An exposed β-strand poses a particular chemical problem: its backbone needs hydrogen-bond partners in exact register, while the surrounding side chains need a complementary surface. The site considered here, on a Chloroflexota 3-hydroxyisobutyrate dehydrogenase sequence (possibly a single domain), placed such a strand beside helices bearing both nonpolar and charged residues. The binder was a nanobody. All structures and binding outcomes below were predicted by computer, and none was measured.

Target: MDLSTNSPTAIRRIHDMCAEKGVTVLDAPVSGGTYGAAAATLAVMVGGDKSVYDRMKPTLDAIGSHVVYCGPIGNGMVCKICNNLLSMGIGVLMTEALTMGVKAGVDLATLADVIANSTGGNKRPN

Starting nanobody: QVQLVESGGGLVQAGDSLRLSCAASGRTFSSGIMGWFRQALGKEREFVAVINLRSGRTYYTDSVKGRFTISRDNAKNTVYLQMNSLKPEDTAVYYCARINLEILAGLILIYGKDYWGQGTQVTVSS

Predicted structure:
């Protein structure tokens, strides 16, 4: 089974099916991409039974640097979906903003530098 | 039955080095998380260094980064912790552990039993 699904509903169903077979499931999607992996700064957004999360916390801390309990099973994926919506939306908006500025006659490199050093440059590496 | 046997602990002075070994008997582990946790007197157990047995990726708690190195020898079914520049704050009982889980596409599947060693005392005098 490919568990790369981004559906909280599918995750909750998998959780219930696995529980019938004695397998405990946590959804634990990560955020941080290439920078997160390289710097060991992955945010791990955990959904599942709180008592299971608490028991596993030391182990989770070993694989993620920012481990956050998000609530019942599937809620970790909800948090990831929300973050991905913002991340994807910011990318589209950046493209539109750069296009608008260039059409208005602003040099692209100048515009990009201004944005990177202003509030529109949200999620700077530092 | 699987047993984890730690060795290499002892009394040393600040600045010294020790190498801990954890030999697994009973079967070979090819997946999961294996490594070292420690518990100082009056404190909760914390992770120190772990290695993902499938990927070989290593993780360290911040206080030991640059001083401790975890490694493995699959042929001997053994995991090592090289501890350099030891400090009095490193004084603890060090436990070897193998955590029985799979990380699959944003899910953590917990199946079977975790294994813990009996612990080995490391004491660093100031």
């Amino acid at each position: 089974m490919d568990l790369s699904t981004n559906s909280p509903t599918a995750i909750r169903r998998i959780h219930d099916m696995c529980a019938e077979k004695g397998v405990t499931v946590l959804d634990a999607p990560v955020s941080g991409g290439t920078y997160g992996a390289a710097a060991a700064t992955l945010a791990v957004m955990v959904g599942g039974d709180k008592s299971v999360y608490d028991r596993m916390k030391p182990t989770l801390d070993a694989i993620g640097s920012h481990v956050v309990y998000c609530g019942p099973i599937g809620n970790g994926m909800v948090c990831k979906i929300c973050n991905n919506l913002l991340s994807m939306g910011i990318g589209v908006l950046m493209t539109e903003a750069l296009t608008m500025g260039v059409k208005a006659g602003v040099d692209l490199a100048t515009l990009a530098d201004v944005i990177a050093n202003s509030t529109g440059g949200n999620k700077r590496p530092n | 039955q699987v047993q984890l046997v730690e060795s290499g602990g002892g009394l040393v002075q600040a600045g010294d080095s020790l190498r801990l070994s954890c030999a697994a008997s009973g079967r070979t582990f090819s997946s999961g998380i294996m490594g070292w946790f420690r518990q100082a007197l009056g404190k909760e157990r914390e992770f120190v260094a772990v290695i993902n047995l499938r990927s070989g990726r290593t993780y360290y708690t911040d206080s030991v980064k640059g001083r401790f190195t975890i490694s493995r020898d699959n042929a001997k079914n053994t995991v090592y912790l090289q501890m350099n520049s030891l400090k009095p704050e490193d004084t603890a009982v060090y436990y070897c552990a193998r955590i029985n889980l799979e990380i699959l596409a944003g899910l953590i599947l917990i199946y079977g039993k975790d294994y813990w060693g009996q612990g080995t005392q490391v004491t660093v005098s100031s």

Numbering runs sequentially along each chain rather than following an antibody scheme. Initially, CDR3 residues G106, I108 and I110 paired backbones with target A28, L26 and T24, while framework and CDR2 residues rested on the target helix containing P58 to I63. Each candidate was compared with its parent, the best design so far, and its mutations were discarded unless stated otherwise.

## Candidate 1

G106L and L107Q altered CDR3, where the glycine bonded to the backbone of target A28 and the leucine packed against I11 and D27. Predicted affinity decreased, and no reliable pose emerged. A polar amide may have suited the I11 surface poorly, although the two effects were inseparable.

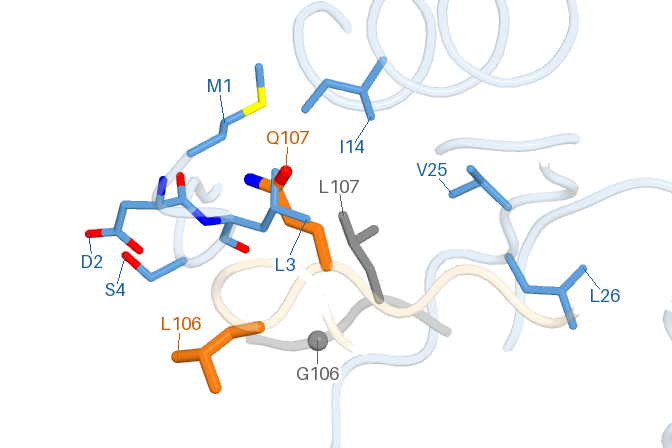
G106L and L107Q overlaid on the parent's pose near target I14, V25 and L26, with old side chains gray, new ones orange and target residues blue. In every panel, a dashed line is a polar contact in that particular model; some don't hold up in repeat predictions, and the text doesn't count them.

## Candidate 2

I33L in CDR1 and L104I in CDR3 replaced residues without persistent target contacts. The pair was predicted to be neutral. L33 grazed target T59 and I63, I104 remained unengaged, and binder A105 and L107 reached target T5. Exchanging isomers at the periphery apparently mattered little.

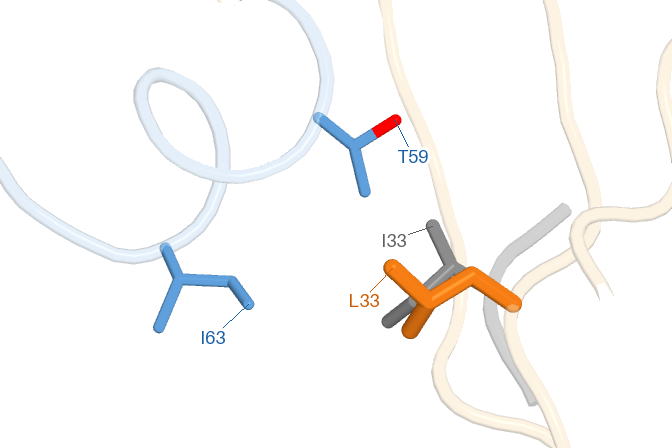
I33L beside target T59 and I63.

## Candidate 3

L101D changed a CDR3 leucine that brushed target M56 and T59, and L107V shortened the one against I11 and D27. This was a poorer predicted binder, with no dependable placement. Desolvating a carboxylate near M56 could have been costly, as could the shorter reach of valine.

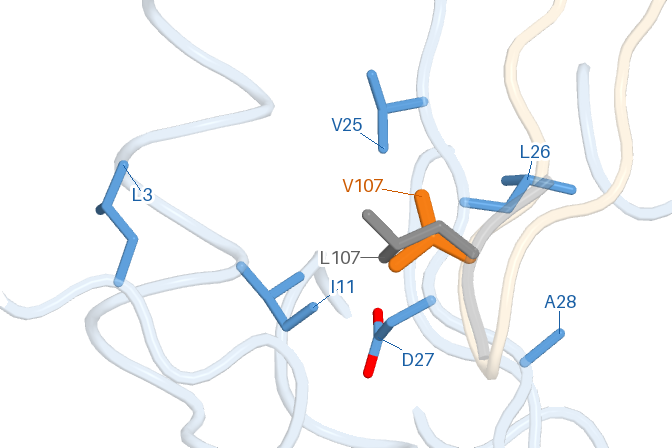
L107V with target I11, V25 and D27.

## Candidate 4

R57M replaced a CDR2 arginine with no steady contact, and G106M added a side chain where only the backbone had bonded to target A28. Predicted affinity increased, making this the parent. M106 kept that bond and packed against target N6, P29, M77 and K80, whereas M57 stayed unengaged. The flexible, nonpolar M106 plausibly covered unused surface, though neither mutation was isolated here.

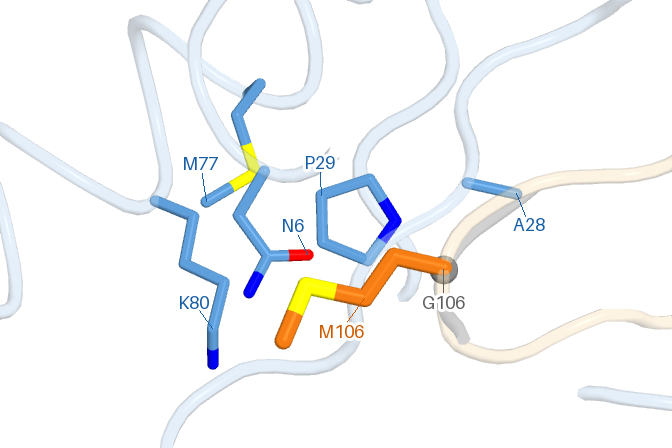
G106M among target N6, A28, P29, M77 and K80.

## Candidate 5

I33L changed a residue lightly touching target T59, and Y59G removed a CDR2 ring lying against I63. The combination was predicted to be deleterious and gave no trustworthy pose. Since I33L had been tolerated earlier, suspicion fell on glycine, which removes packing and can loosen a strand.

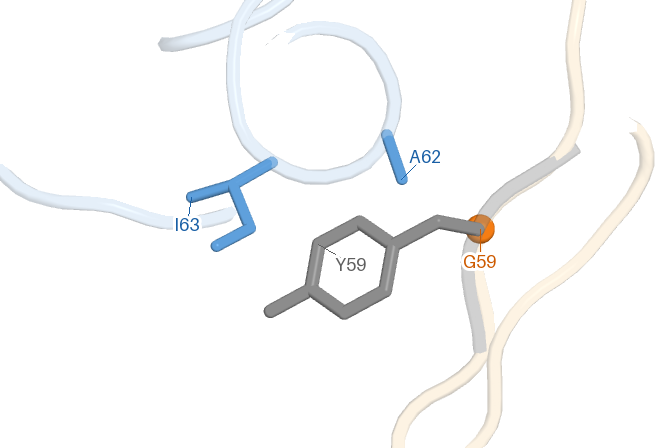
Y59G overlaid on the parent's pose beside target A62 and I63.

## Candidate 6

Both mutations lay in CDR3: I99V trimmed a side chain resting on target M56 and T59, and D114G removed a salt bridge to R55. Predicted affinity fell sharply, and the complex could not be modelled confidently. Lost packing, lost charge pairing or greater loop flexibility might each have contributed.

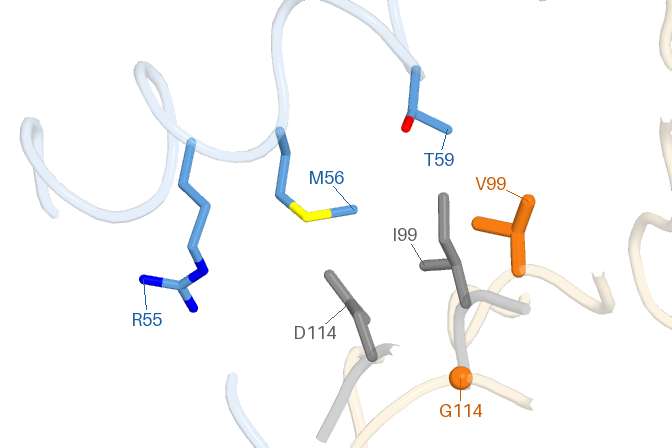
I99V and D114G with target R55, M56 and T59.

## Candidate 7

I99R replaced the same isoleucine against target M56 and T59, while G112P changed a CDR3 glycine lacking stable contacts. This better predicted binder became the parent. R99 still packed on M56 and hydrogen-bonded to T59 and the R55 backbone, despite the nearby positive charge of R55. P112 only skimmed target G22. Binder N52 gained a bond to the backbone of target A62, while framework F37 lost its helix contacts. Arginine's aliphatic stem and polar tip seemed suited to this mixed surface, but proline may also have helped by stiffening the loop.

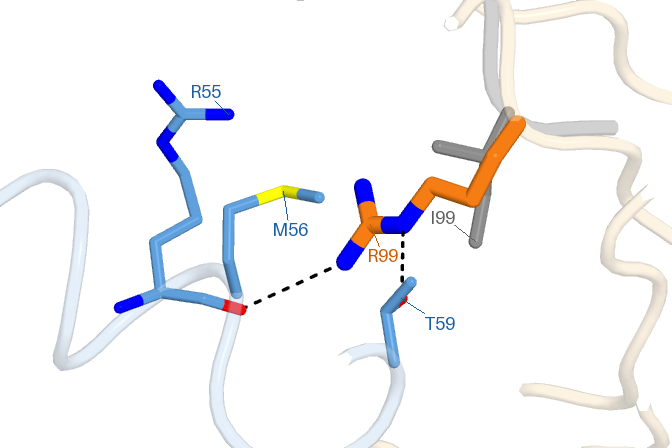
I99R against target R55, M56 and T59.

## Candidate 8

M106G alone removed the side chain covering target N6, P29 and M77. It was predicted to be strongly deleterious. The backbone bond to A28 survived, but the packing vanished, as did the bond from binder R99 to target R55. In this parent, methionine appeared to help seat CDR3.

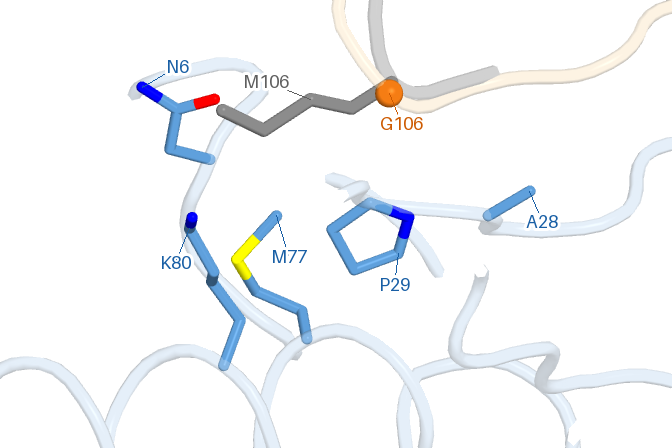
M106G with target N6, A28, P29 and M77.

## Candidate 9

N52K replaced the CDR2 asparagine that packed and hydrogen-bonded at target A62, and L101I reshaped the leucine grazing M56 and T59. A large decrease in predicted affinity followed, without a credible pose. Lysine may have been too long for the backbone bond, although L101I could not be excluded.

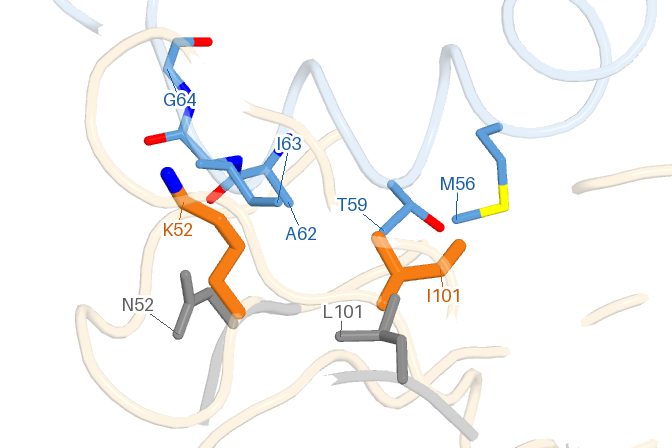
N52K and L101I overlaid on the parent's pose near target M56, T59 and A62.

## Candidate 10

M106L altered the contact with target N6, P29 and M77, and L107T that with I11, I14 and D27. Predicted affinity was essentially unchanged. L106 reproduced methionine's contacts, and T107 settled on V25 and D27. Leucine thus seemed an adequate substitute at 106, and position 107 could accept a small polar residue in this setting.

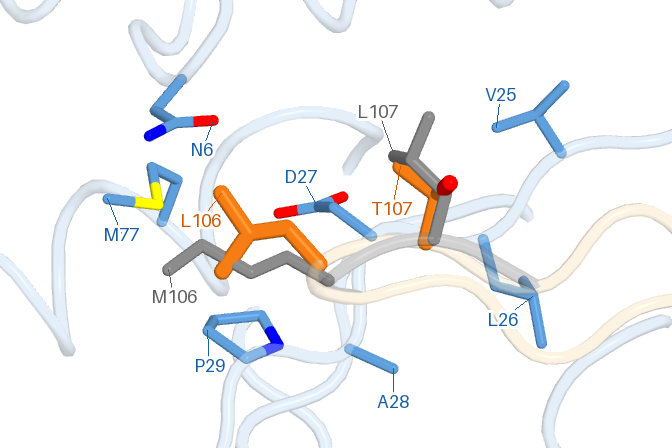
M106L and L107T with target N6, V25, D27, P29 and M77.

## Candidate 11

N52T shortened the residue bonded to target A62, and Y59F removed the hydroxyl from a ring now lying on P58 and D61. The result was a much poorer predicted binder with no reliable pose. Threonine perhaps could not reach the A62 backbone, or a wholly nonpolar ring sat badly beside D61.

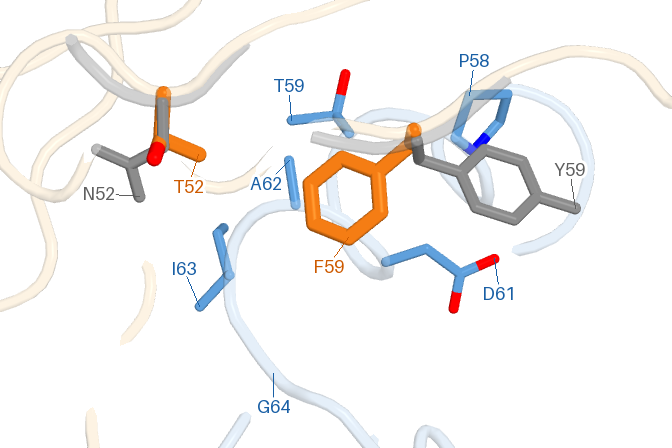
N52T and Y59F overlaid on the parent's pose near target P58, D61 and A62.

## Candidate 12

L109I moved the branch point of a CDR3 side chain packed against target V23. Predicted affinity decreased markedly. I109 made only glancing contact with V23 and T24. Although some packing appeared elsewhere, binder N52 and R99 lost their bonds to the target backbone, suggesting that the altered shape shifted the wider interface.

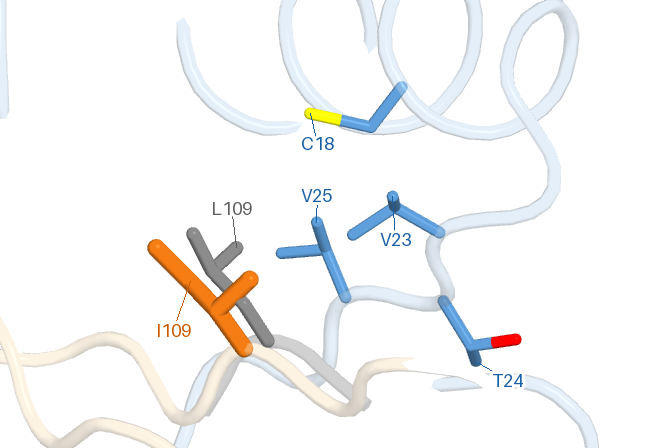
L109I beside target V23, T24 and V25.

## Candidate 13

Y59Q exchanged the ring on target P58 and D61 for a flexible amide. The mutation was predicted to be beneficial and was carried forward. Q59 packed on D61, binder I103 gained contact with target Y35, and R99 lost its bond to R55. A slimmer polar residue may have suited the acidic D61, though no hydrogen bond to it was seen.

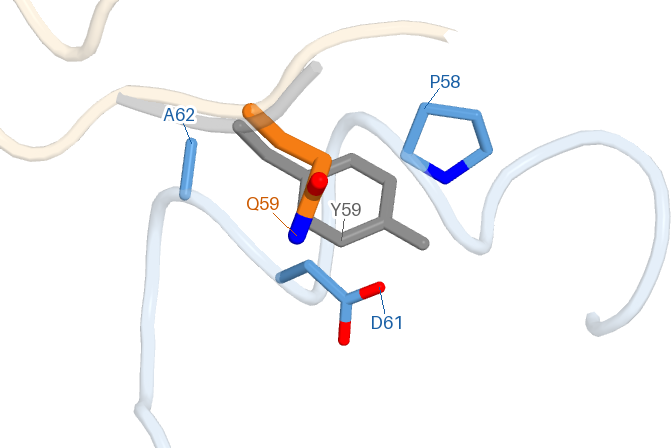
Y59Q with target P58, D61 and A62.

## Candidate 14

R99T shortened the residue engaging target M56 and T59, and I103T changed a CDR3 residue packed against Y35 and I63. Together they were predicted to be highly deleterious. T99 scarcely reached its neighbors, T103 disengaged, and binder M57 and M106 lost target I63 and N6, respectively. Both threonines were probably too small to maintain the packing.

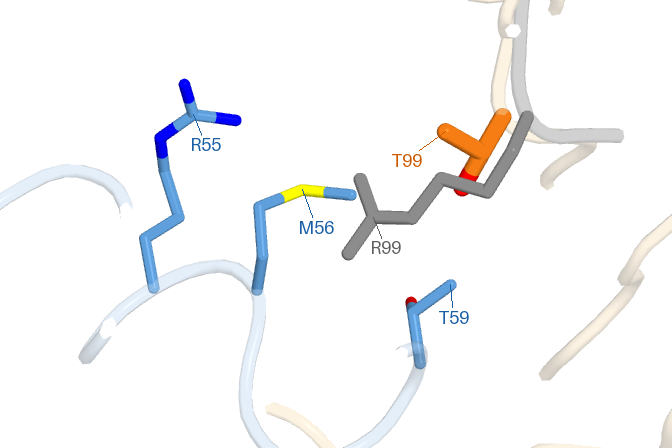
R99T with target R55, M56 and T59.

## Candidate 15

M106G again removed the packing on target N6, P29 and M77, now in the parent carrying Q59. This time it was predicted to be neutral. The A28 bond persisted, binder L109 moved from target V23 to V25, P112 settled on G22, and M57 lost I63. These shifts did not clearly explain the contrast with candidate 8, so methionine's value appeared to depend on context.

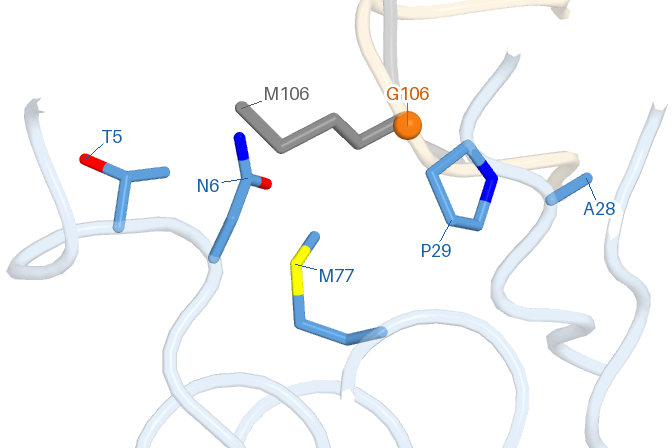
M106G near target T5, N6, P29 and M77.

## Outcome and site preferences

The best design was candidate 13, combining R57M, Y59Q, I99R, G106M and G112P. It had a confidently modelled interface and was a far better predicted binder than the starting nanobody.

Final nanobody: QVQLVESGGGLVQAGDSLRLSCAASGRTFSSGIMGWFRQALGKEREFVAVINLRSGMTQYTDSVKGRFTISRDNAKNTVYLQMNSLKPEDTAVYYCARRNLEILAMLILIYPKDYWGQGTQVTVSS

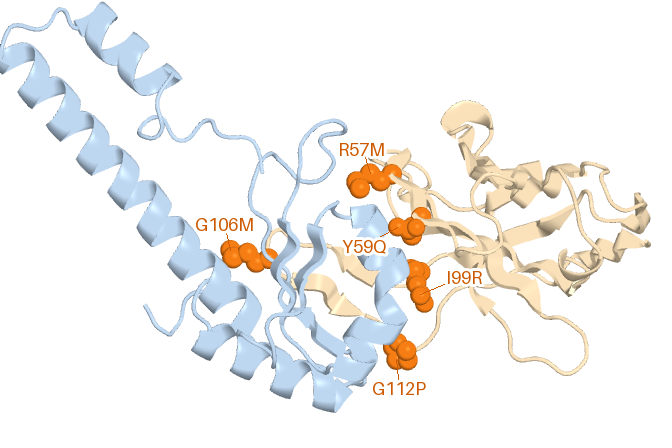
The final complex, with the target pale blue, the binder pale orange and mutated side chains as orange spheres.

The predictions favored a CDR3 pairing its backbone with target T24, L26 and A28 through binder positions 110, 108 and 106. Nonpolar side chains accompanied this pairing: isoleucines at 108 and 110, and leucine at 109 against target V23. Methionine or leucine at 106 covered target N6, P29 and M77, although that packing was not always needed. Position 107 accepted leucine or, alongside L106, threonine.

Along the helix, the predictions favored a long side chain with a polar tip at 99 for target M56 and T59, asparagine at 52 for the A62 backbone, and glutamine at 59 beside D61. Nonpolar M57 and I103 flanked target I63.

The clearest change to avoid was isoleucine at 109. Shortening residues 99 or 103, replacing N52, L101 or D114, and introducing glycine or phenylalanine at 59 or glutamine or valine at 107 also accompanied lower predicted affinity, but only in paired mutations, leaving their individual costs uncertain.